# Notebook: Designing a Minibinder Against Immunity Protein 26

The target is immunity protein 26 from Thermomonosporaceae, possibly a single domain of a longer protein. Immunity proteins typically protect bacteria from toxins.

Target sequence: MPNMEILKPSRRKLREGDVFAFRVPRAGEHFMFGRVIRVDMPMGDSPMPGDNLVYLYGHRSKEKVPELGALTVDDLLVPPKFINRQPWLKGFFENVVHAPLEDSDVLARHCFRKPLKEVYVNDRGDVLAERIEPCGFFALDSYLTLDDAISEALGVAPASD

The site combines several loops, a helix and a strand. The loops supply P47, M48, N84, R113, P115, L116, the run from F137 to S142, and P158, A159 and D161. The helix supplies L144, T145 and D148, and the strand supplies K81. It is a mixed surface: greasy patches sit beside the acids D141, D148 and D161, with K81 and R113 adding positive charge.

The binder is an 80-residue minibinder. Its starting version has no reliably predicted placement on the target, so its contacts cannot be read.

Starting binder: METETLTIRLYSPEKAEAALASLKAAGFSDKISRRELERFVKENFGRVDPSYRKDSSPKKRLGFSVSGNNLTLVRPAPKR

A model of the two together, with the target as the first chain:
Amino acid sequence: MPNMEILKPSRRKLREGDVFAFRVPRAGEHFMFGRVIRVDMPMGDSPMPGDNLVYLYGHRSKEKVPELGALTVDDLLVPPKFINRQPWLKGFFENVVHAPLEDSDVLARHCFRKPLKEVYVNDRGDVLAERIEPCGFFALDSYLTLDDAISEALGVAPASD
Amino acid sequence: METETLTIRLYSPEKAEAALASLKAAGFSDKISRRELERFVKENFGRVDPSYRKDSSPKKRLGFSVSGNNLTLVRPAPKR
């Protein structure tokens, strides 16, 4: 069982600019938030065709409604991540508001390290000359590996199976 | 006896065979937790797209195998 609380499962299609809430009860009573940056990405831009790129923010709120101005690229809980729709289908992420992305909502450059290599790529199929922070991992998470990453960032022990 | 089947789809048969070889070389048993297996595949092969199924069919061969793009683990289903 993940550390993330099940909120409201949904099968609705994701849109760029969707803001979603999640909560880890073991880390406190607050909600945290993320944003959908890209959807249904092509192979090469992401590790798998159909992946989505998301940000997860450090901003916390007692209510499931975010303070949108606090959702900034300077305050990411973890580096950007590629995920499928499982977190929404299972109800760990719940879309709560939508706003079109503006340039300031998106990192000017993305950086991801490829598995087992000192090779860095962006989300557009380019190999980078050097590591750029924040540096994510060029891999598709499951909702279980996502829960591990969120738990670690929040200082809570990973869930057991 | 009921079984469960954990299937992880890799991008190619070559990657599925490499994942199997890596699991064997690392000494992981067929008792590996779902979370550990998913972490290993993500960290080494850059993707986790698992599916899980319980099956009462007695014909399934236990253990790890590869078929096409799929790395599969069949094991006795947990009772709890």

Nothing here has been tested at the bench; the structures and the outcomes alike come from a structure prediction model. Each round applies one or more mutations to the reference, the best design so far.

## Round 1: R35S and R39Y

The mutations R35S and R39Y, both in the binder's helix 2, come out behind the reference in the prediction. Serine is short and polar, while tyrosine is aromatic; each replaces a long, positively charged arginine. Neither the old nor the new design has a trustworthy pose, so no contact explains the result. One possible reason is the loss of positive charge facing a site with several acids. The starting design remains the reference.

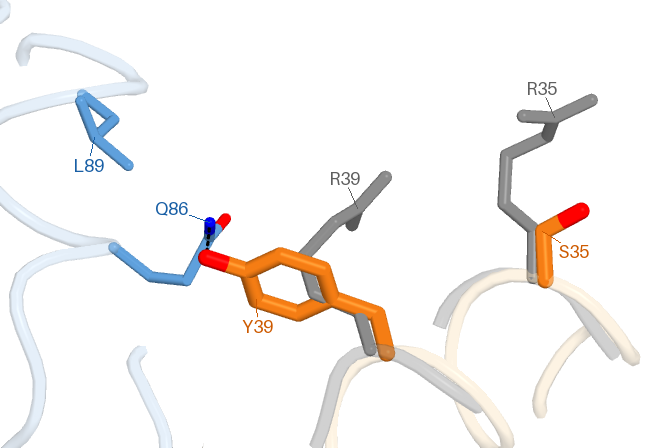
Close-up of R35S and R39Y, with the old binder laid onto the new pose: old side chains gray, new ones orange, and target residues Q86 and L89 blue. Each close-up shows one of several predicted models, with close polar atoms joined by dashes; some don't hold up in repeat predictions, and the text doesn't count them.

## Round 2: R47L

R47L, a single mutation in the loop after helix 2, comes out ahead in the prediction. R47 has no readable contacts beforehand. In the new pose, L47 forms a backbone-to-backbone hydrogen bond with target L140 and rests its side chain against target S142. Exchanging a charged side chain for a greasy one probably suits this stretch of loop better, although the missing earlier pose prevents a direct comparison. L47 is carried forward in the new reference.

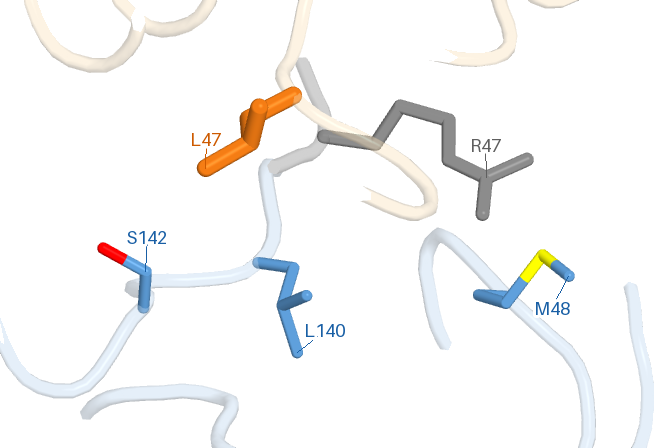
Close-up of R47L, with target residues M48, L140 and S142 drawn.

## Round 3: R34A, K42R and L47P

The round combines R34A and K42R in helix 2 with L47P in the loop, and the prediction puts it far behind the reference. Before the change, R34 lies against target L144. K42 forms a salt bridge with target D141 and touches F137 and T145, despite sitting near the like-charged K81. L47 contributes its backbone bond to L140 and its contact with S142. Afterwards the pose is too uncertain to show what survives.

K42R keeps the positive charge, so charge loss at that position cannot be the explanation. Proline's rigid backbone may disturb the pairing with L140, but the three mutations cannot be separated. The reference stands.

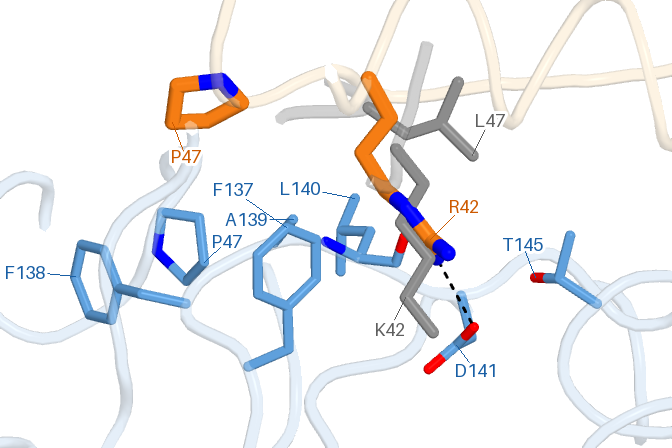
Close-up of K42R and L47P, with target residues P47, F137, F138, A139, L140, D141 and T145 drawn.

## Round 4: R39Q, K42A and L47F

With R39Q and K42A in helix 2 and L47F in the loop, the design falls far behind in the prediction. In the reference, R39 makes a salt bridge with target D148, and K42 makes one with target D141. L47 holds its backbone bond to L140 and touches S142. None of these contacts can be confirmed in the variant, whose placement is unreliable.

Neither glutamine nor alanine carries a charge, so both salt bridges become impossible, which is a likely part of the loss. The share due to L47F is unknown. The reference is unchanged.

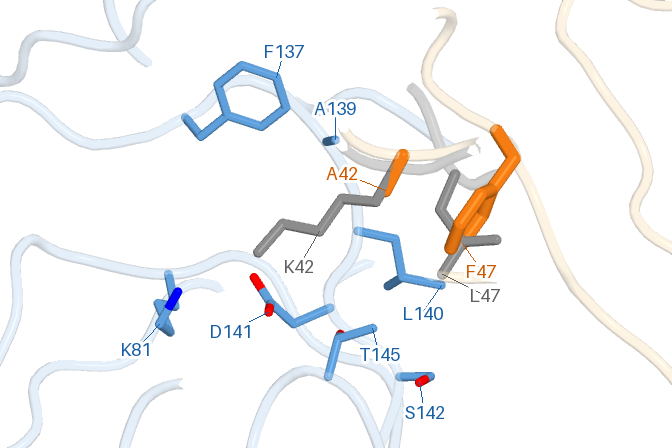
Close-up of K42A and L47F, with the variant laid onto the earlier design's pose and target residues K81, F137, A139, L140, D141, S142 and T145 drawn.

## Round 5: R39F

R39F, tried alone, comes out far behind the reference in the prediction. The old arginine pairs its positive charge with target D148. Phenylalanine is large and aromatic but uncharged, so it cannot form that salt bridge, and the model no longer settles on a clear pose.

Because nothing else changes, this round ties the predicted loss to position 39. Losing the charge pair is the simplest inference. R39 stays.

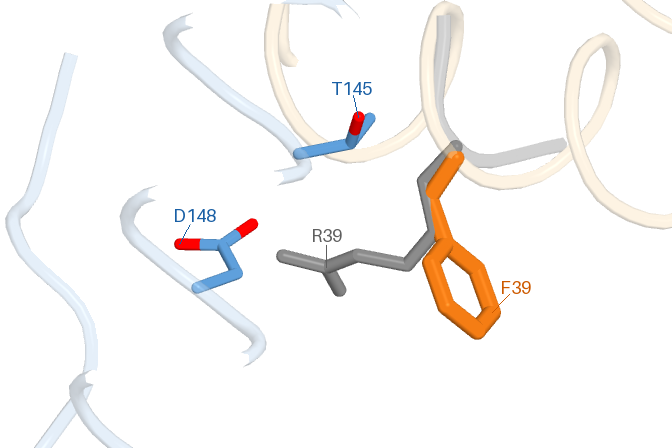
Close-up of R39F, with target residues T145 and D148 drawn.

## Round 6: E38T, R39N and N44H

Three helix 2 mutations, E38T, R39N and N44H, together land far behind in the prediction. In the reference, E38 hydrogen-bonds to target S142, R39 pairs with target D148, and N44 sits against target L116. The new side chains have no dependable contacts to report.

Asparagine is neutral, so R39N gives up the charge pair with D148, in line with R39F on its own. What E38T and N44H add to the loss cannot be told. The reference carries on as before.

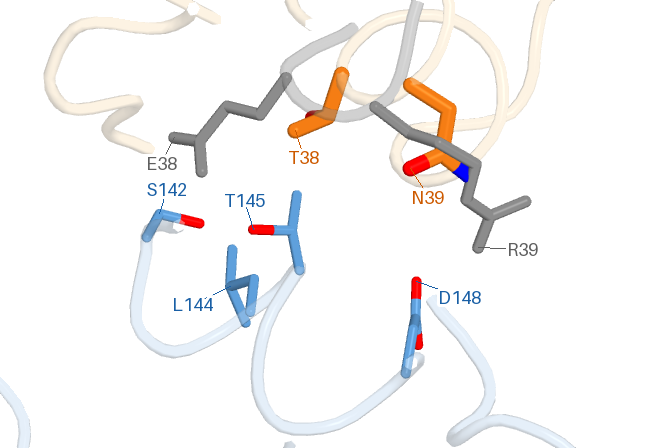
Close-up of E38T and R39N, with target residues S142, L144, T145 and D148 drawn.

## Round 7: R34A and L73W

R34A in helix 2 and L73W in strand 4 leave the design behind the reference, plainly though not by the widest margin. R34 lies against target L144 beforehand, whereas L73 has no steady contact with the target. The variant's pose is again uncertain.

Alanine is much smaller than arginine and probably covers less of L144. L73W might instead affect the binder's own fold, so the blame remains shared. Neither mutation is kept.

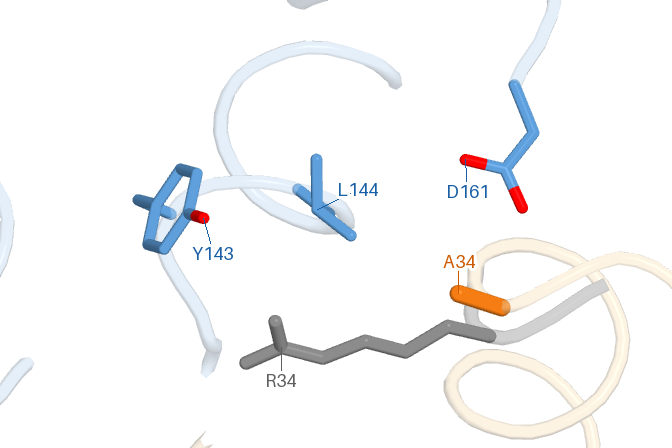
Close-up of R34A, with target residues Y143, L144 and D161 drawn.

## Round 8: S22A, L47I and N69E

S22A in helix 1, L47I in the loop after helix 2 and N69E in another loop together come out ahead in the prediction. Positions 22 and 69 have no steady target contact before or after, so the visible changes centre on the loop.

L47 starts with the backbone bond to L140 and the contact with S142. I47 instead lies against target M48, while the neighbouring V48 gives up its own contact with M48 and takes over the L140 backbone bond and the S142 contact. G46 also gains a backbone bond with L140, E38 reaches L144, and K42 reaches A139.

Isoleucine stays greasy, which plausibly suits M48, but the gain belongs to the set of three. All three mutations enter the reference.

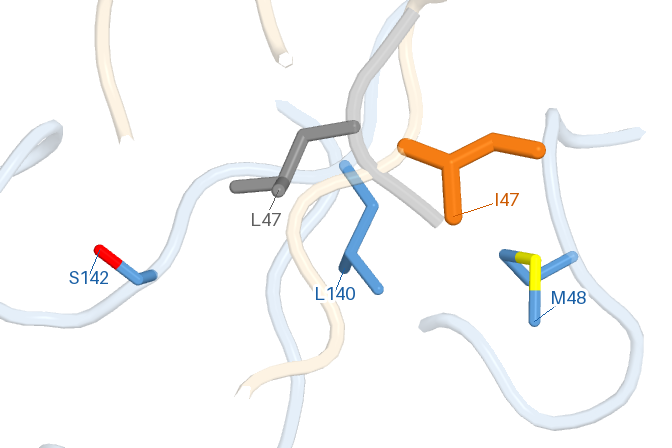
Close-up of L47I, with target residues M48, L140 and S142 drawn.

## Round 9: K42S, F45Y and V48K

K42S and F45Y in helix 2, joined by V48K in the loop, put the design far behind in the prediction. K42 begins with its salt bridge to target D141 and contacts with F137, A139 and T145. F45 only grazes target P115. V48 holds the backbone bond to L140 and touches S142. The replacements have no pose firm enough to compare.

Serine is short and uncharged, so it cannot replace lysine's pairing with D141. That may explain part of the drop, with the other two mutations unresolved. The reference remains in place.

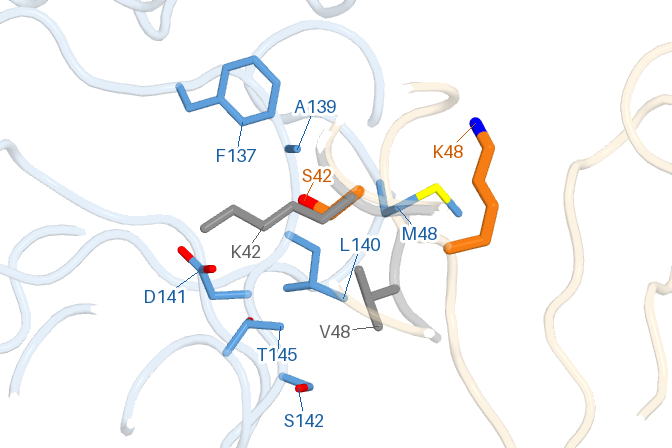
Close-up of K42S and V48K, with target residues M48, F137, A139, L140, D141, S142 and T145 drawn.

## Round 10: R35L and S56P

R35L in helix 2 and S56P in a loop together come out far ahead in the prediction. R35 already looks busy: its side chain hydrogen-bonds to the backbone of target L144 and A159, touches both residues, and forms salt bridges with D147, D148 and D161. L35 makes fewer contacts, lying against L144 and D148. Position 56 has no steady target contact in either version.

The contact list alone therefore does not explain the gain. Leucine may suit greasy L144 without the cost of burying a charge, but S56P could also contribute. Both mutations are carried forward.

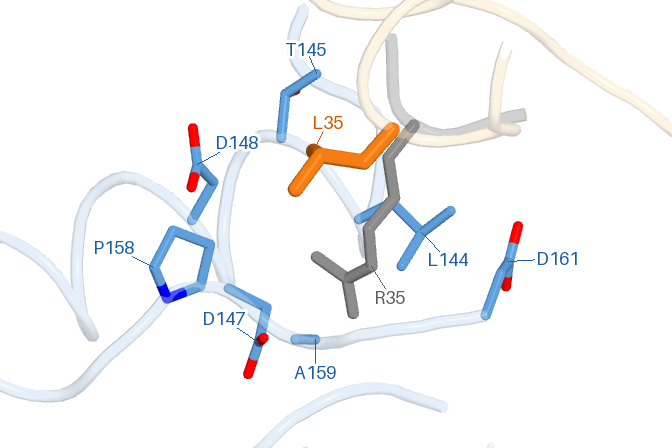
Close-up of R35L, with target residues L144, T145, D147, D148, P158, A159 and D161 drawn.

## Round 11: L35R and R39K

L35R, which restores the earlier arginine, and R39K, also in helix 2, together fall far behind in the prediction. R35 regains its salt bridges with D147, D148 and D161, along with its contacts at L144 and A159. Meanwhile, K39 has only a marginal touch on target T145, where R39 had a salt bridge with D148.

Lysine keeps the positive charge, yet the pairing with D148 is absent; its different shape may matter. More contacts at 35 do not rescue the design, and the two effects cannot be divided. L35 and R39 stay.

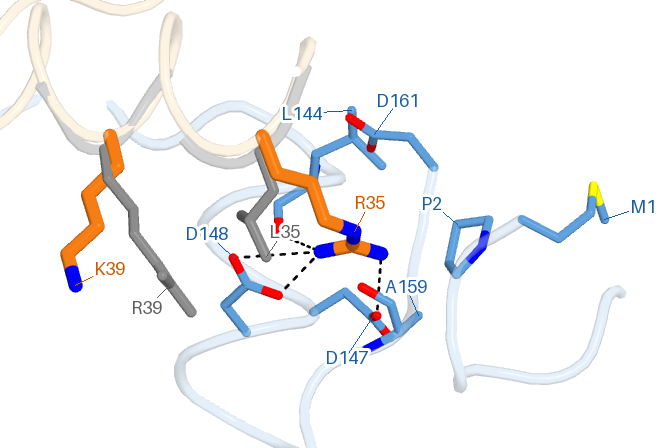
Close-up of L35R and R39K, with target residues M1, P2, L144, D147, D148, A159 and D161 drawn.

## Round 12: R39I, V48F and D49T

R39I in helix 2, with V48F and D49T in the loop, comes out far behind in the prediction. The reference has R39 paired with D148, and V48 bonded through its backbone to L140 while touching S142 and T145. D49 makes only slight contact with target N84 and L140. No clear variant pose replaces this arrangement.

Isoleucine cannot form the salt bridge with D148, a probable contributor given the result of R39F alone. The loop mutations may matter too. The reference holds.

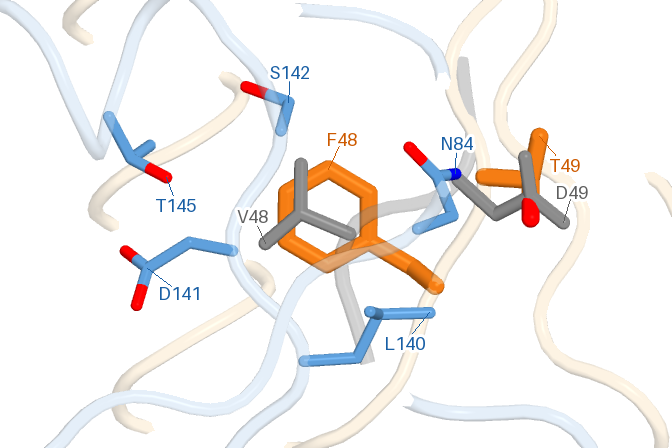
Close-up of V48F and D49T, with the variant laid onto the earlier design's pose and target residues N84, L140, D141, S142 and T145 drawn.

## Round 13: R34H and V48D

R34H in helix 2 and V48D in the loop send the design far behind in the prediction. R34 touches target L144 and D161, and its backbone also hydrogen-bonds to D161. V48 keeps the backbone bond to L140 and sits against S142 and T145. The variant offers no reliable view of either position.

Aspartate puts a charge where a small greasy side chain had been, which may be unfavorable here. R34H is an equally open suspect. Neither mutation is adopted.

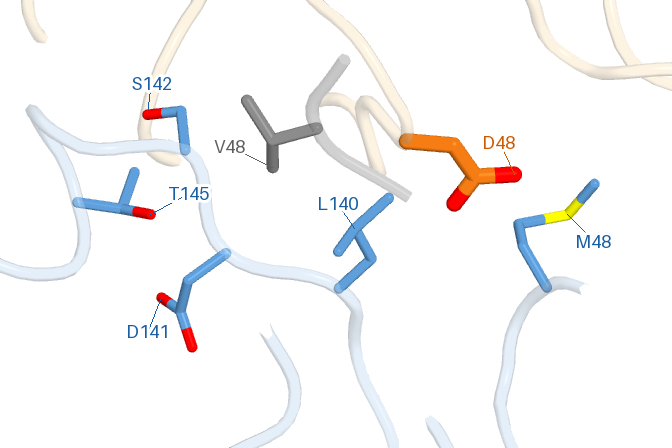
Close-up of V48D, with the variant laid onto the earlier design's pose and target residues M48, L140, D141, S142 and T145 drawn.

## Round 14: N44I

N44I, a lone mutation in helix 2, comes out far behind in the prediction. Both N44 and I44 rest against target L116, and L35 even gains a contact with target T145. The contacts therefore do not explain the loss. Isoleucine does remove a polar side chain, but whether that is the cause remains open. N44 is retained.

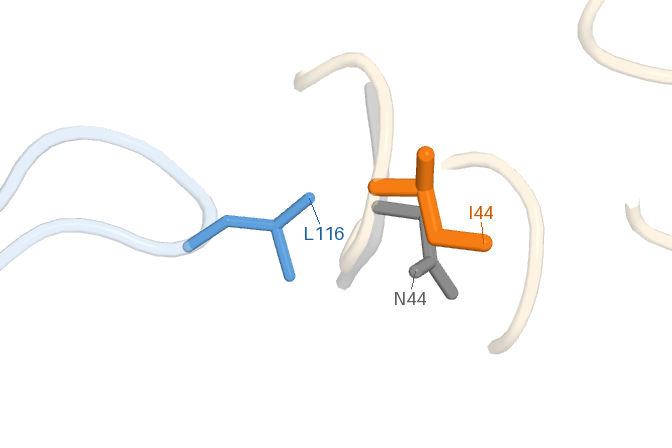
Close-up of N44I, with target residue L116 drawn.

## Round 15: I47N, V48S and D49W

Three neighbouring loop mutations, I47N, V48S and D49W, place the design far behind in the prediction. I47 lies against target M48, V48 makes the backbone bond to L140 and touches S142 and T145, and D49 lightly meets N84 and L140. The variant has no settled pose.

Asparagine and serine are more polar than the residues they replace, so they may suit the greasy contacts less well. The bulky tryptophan could also contribute. The reference is kept.

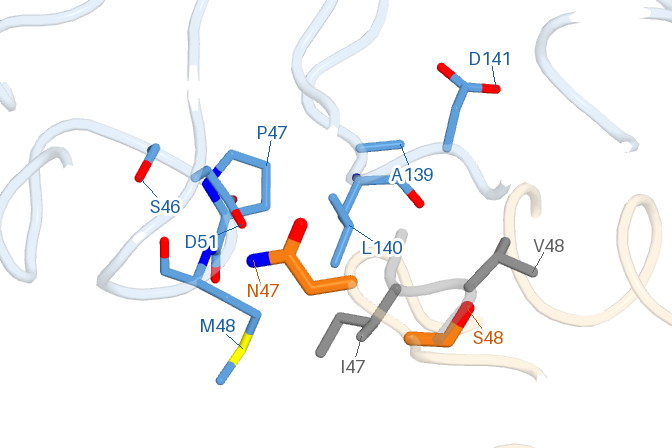
Close-up of V48S and I47N, with the variant laid onto the earlier design's pose and target residues S46, P47, M48, D51, A139, L140 and D141 drawn.

## The final design

The best design overall is the reference set in round 10. It differs from the start by S22A, R35L, R47I, S56P and N69E, comes out far ahead of it in the prediction, and has a confidently predicted interface.

Final binder: METETLTIRLYSPEKAEAALAALKAAGFSDKISRLELERFVKENFGIVDPSYRKDPSPKKRLGFSVSGENLTLVRPAPKR

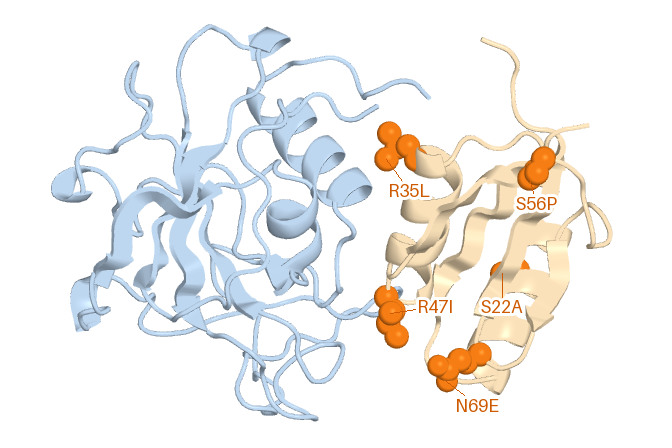
The whole final complex, with the target pale blue, the binder pale orange, and the side chains that differ from the start shown as orange spheres.

## What this target wants from a binder

The predictions favor a helix that carries selected charges, followed by a loop with small, greasy side chains.

On the helix, R39 is the clearest requirement. It pairs with target D148, and R39F alone is far behind; every other replacement tried also loses, though always in company. K42 pairs with target D141, and arginine, alanine and serine all appear in losing sets, so lysine is the safer choice. R34, beside L144 and D161, is likewise best kept, with its evidence also coming from combinations. E38 reaches S142 and L144, but its only test is shared.

Position 35 favors leucine against L144 and D148, with the doubt that S56P arrived alongside it. Extra salt bridges there do not guarantee a better prediction. N44 should stay: isoleucine alone loses heavily despite keeping the L116 contact.

In the loop, position 47 favors leucine or isoleucine over the original arginine, while proline, phenylalanine and asparagine occur only in losing sets. V48 meets S142 and T145 as its backbone bonds to L140; lysine, phenylalanine, aspartate and serine all fail there in combination. The predictions thus advise against charged, polar or bulky substitutions at 48, and against disturbing D49 without testing it alone.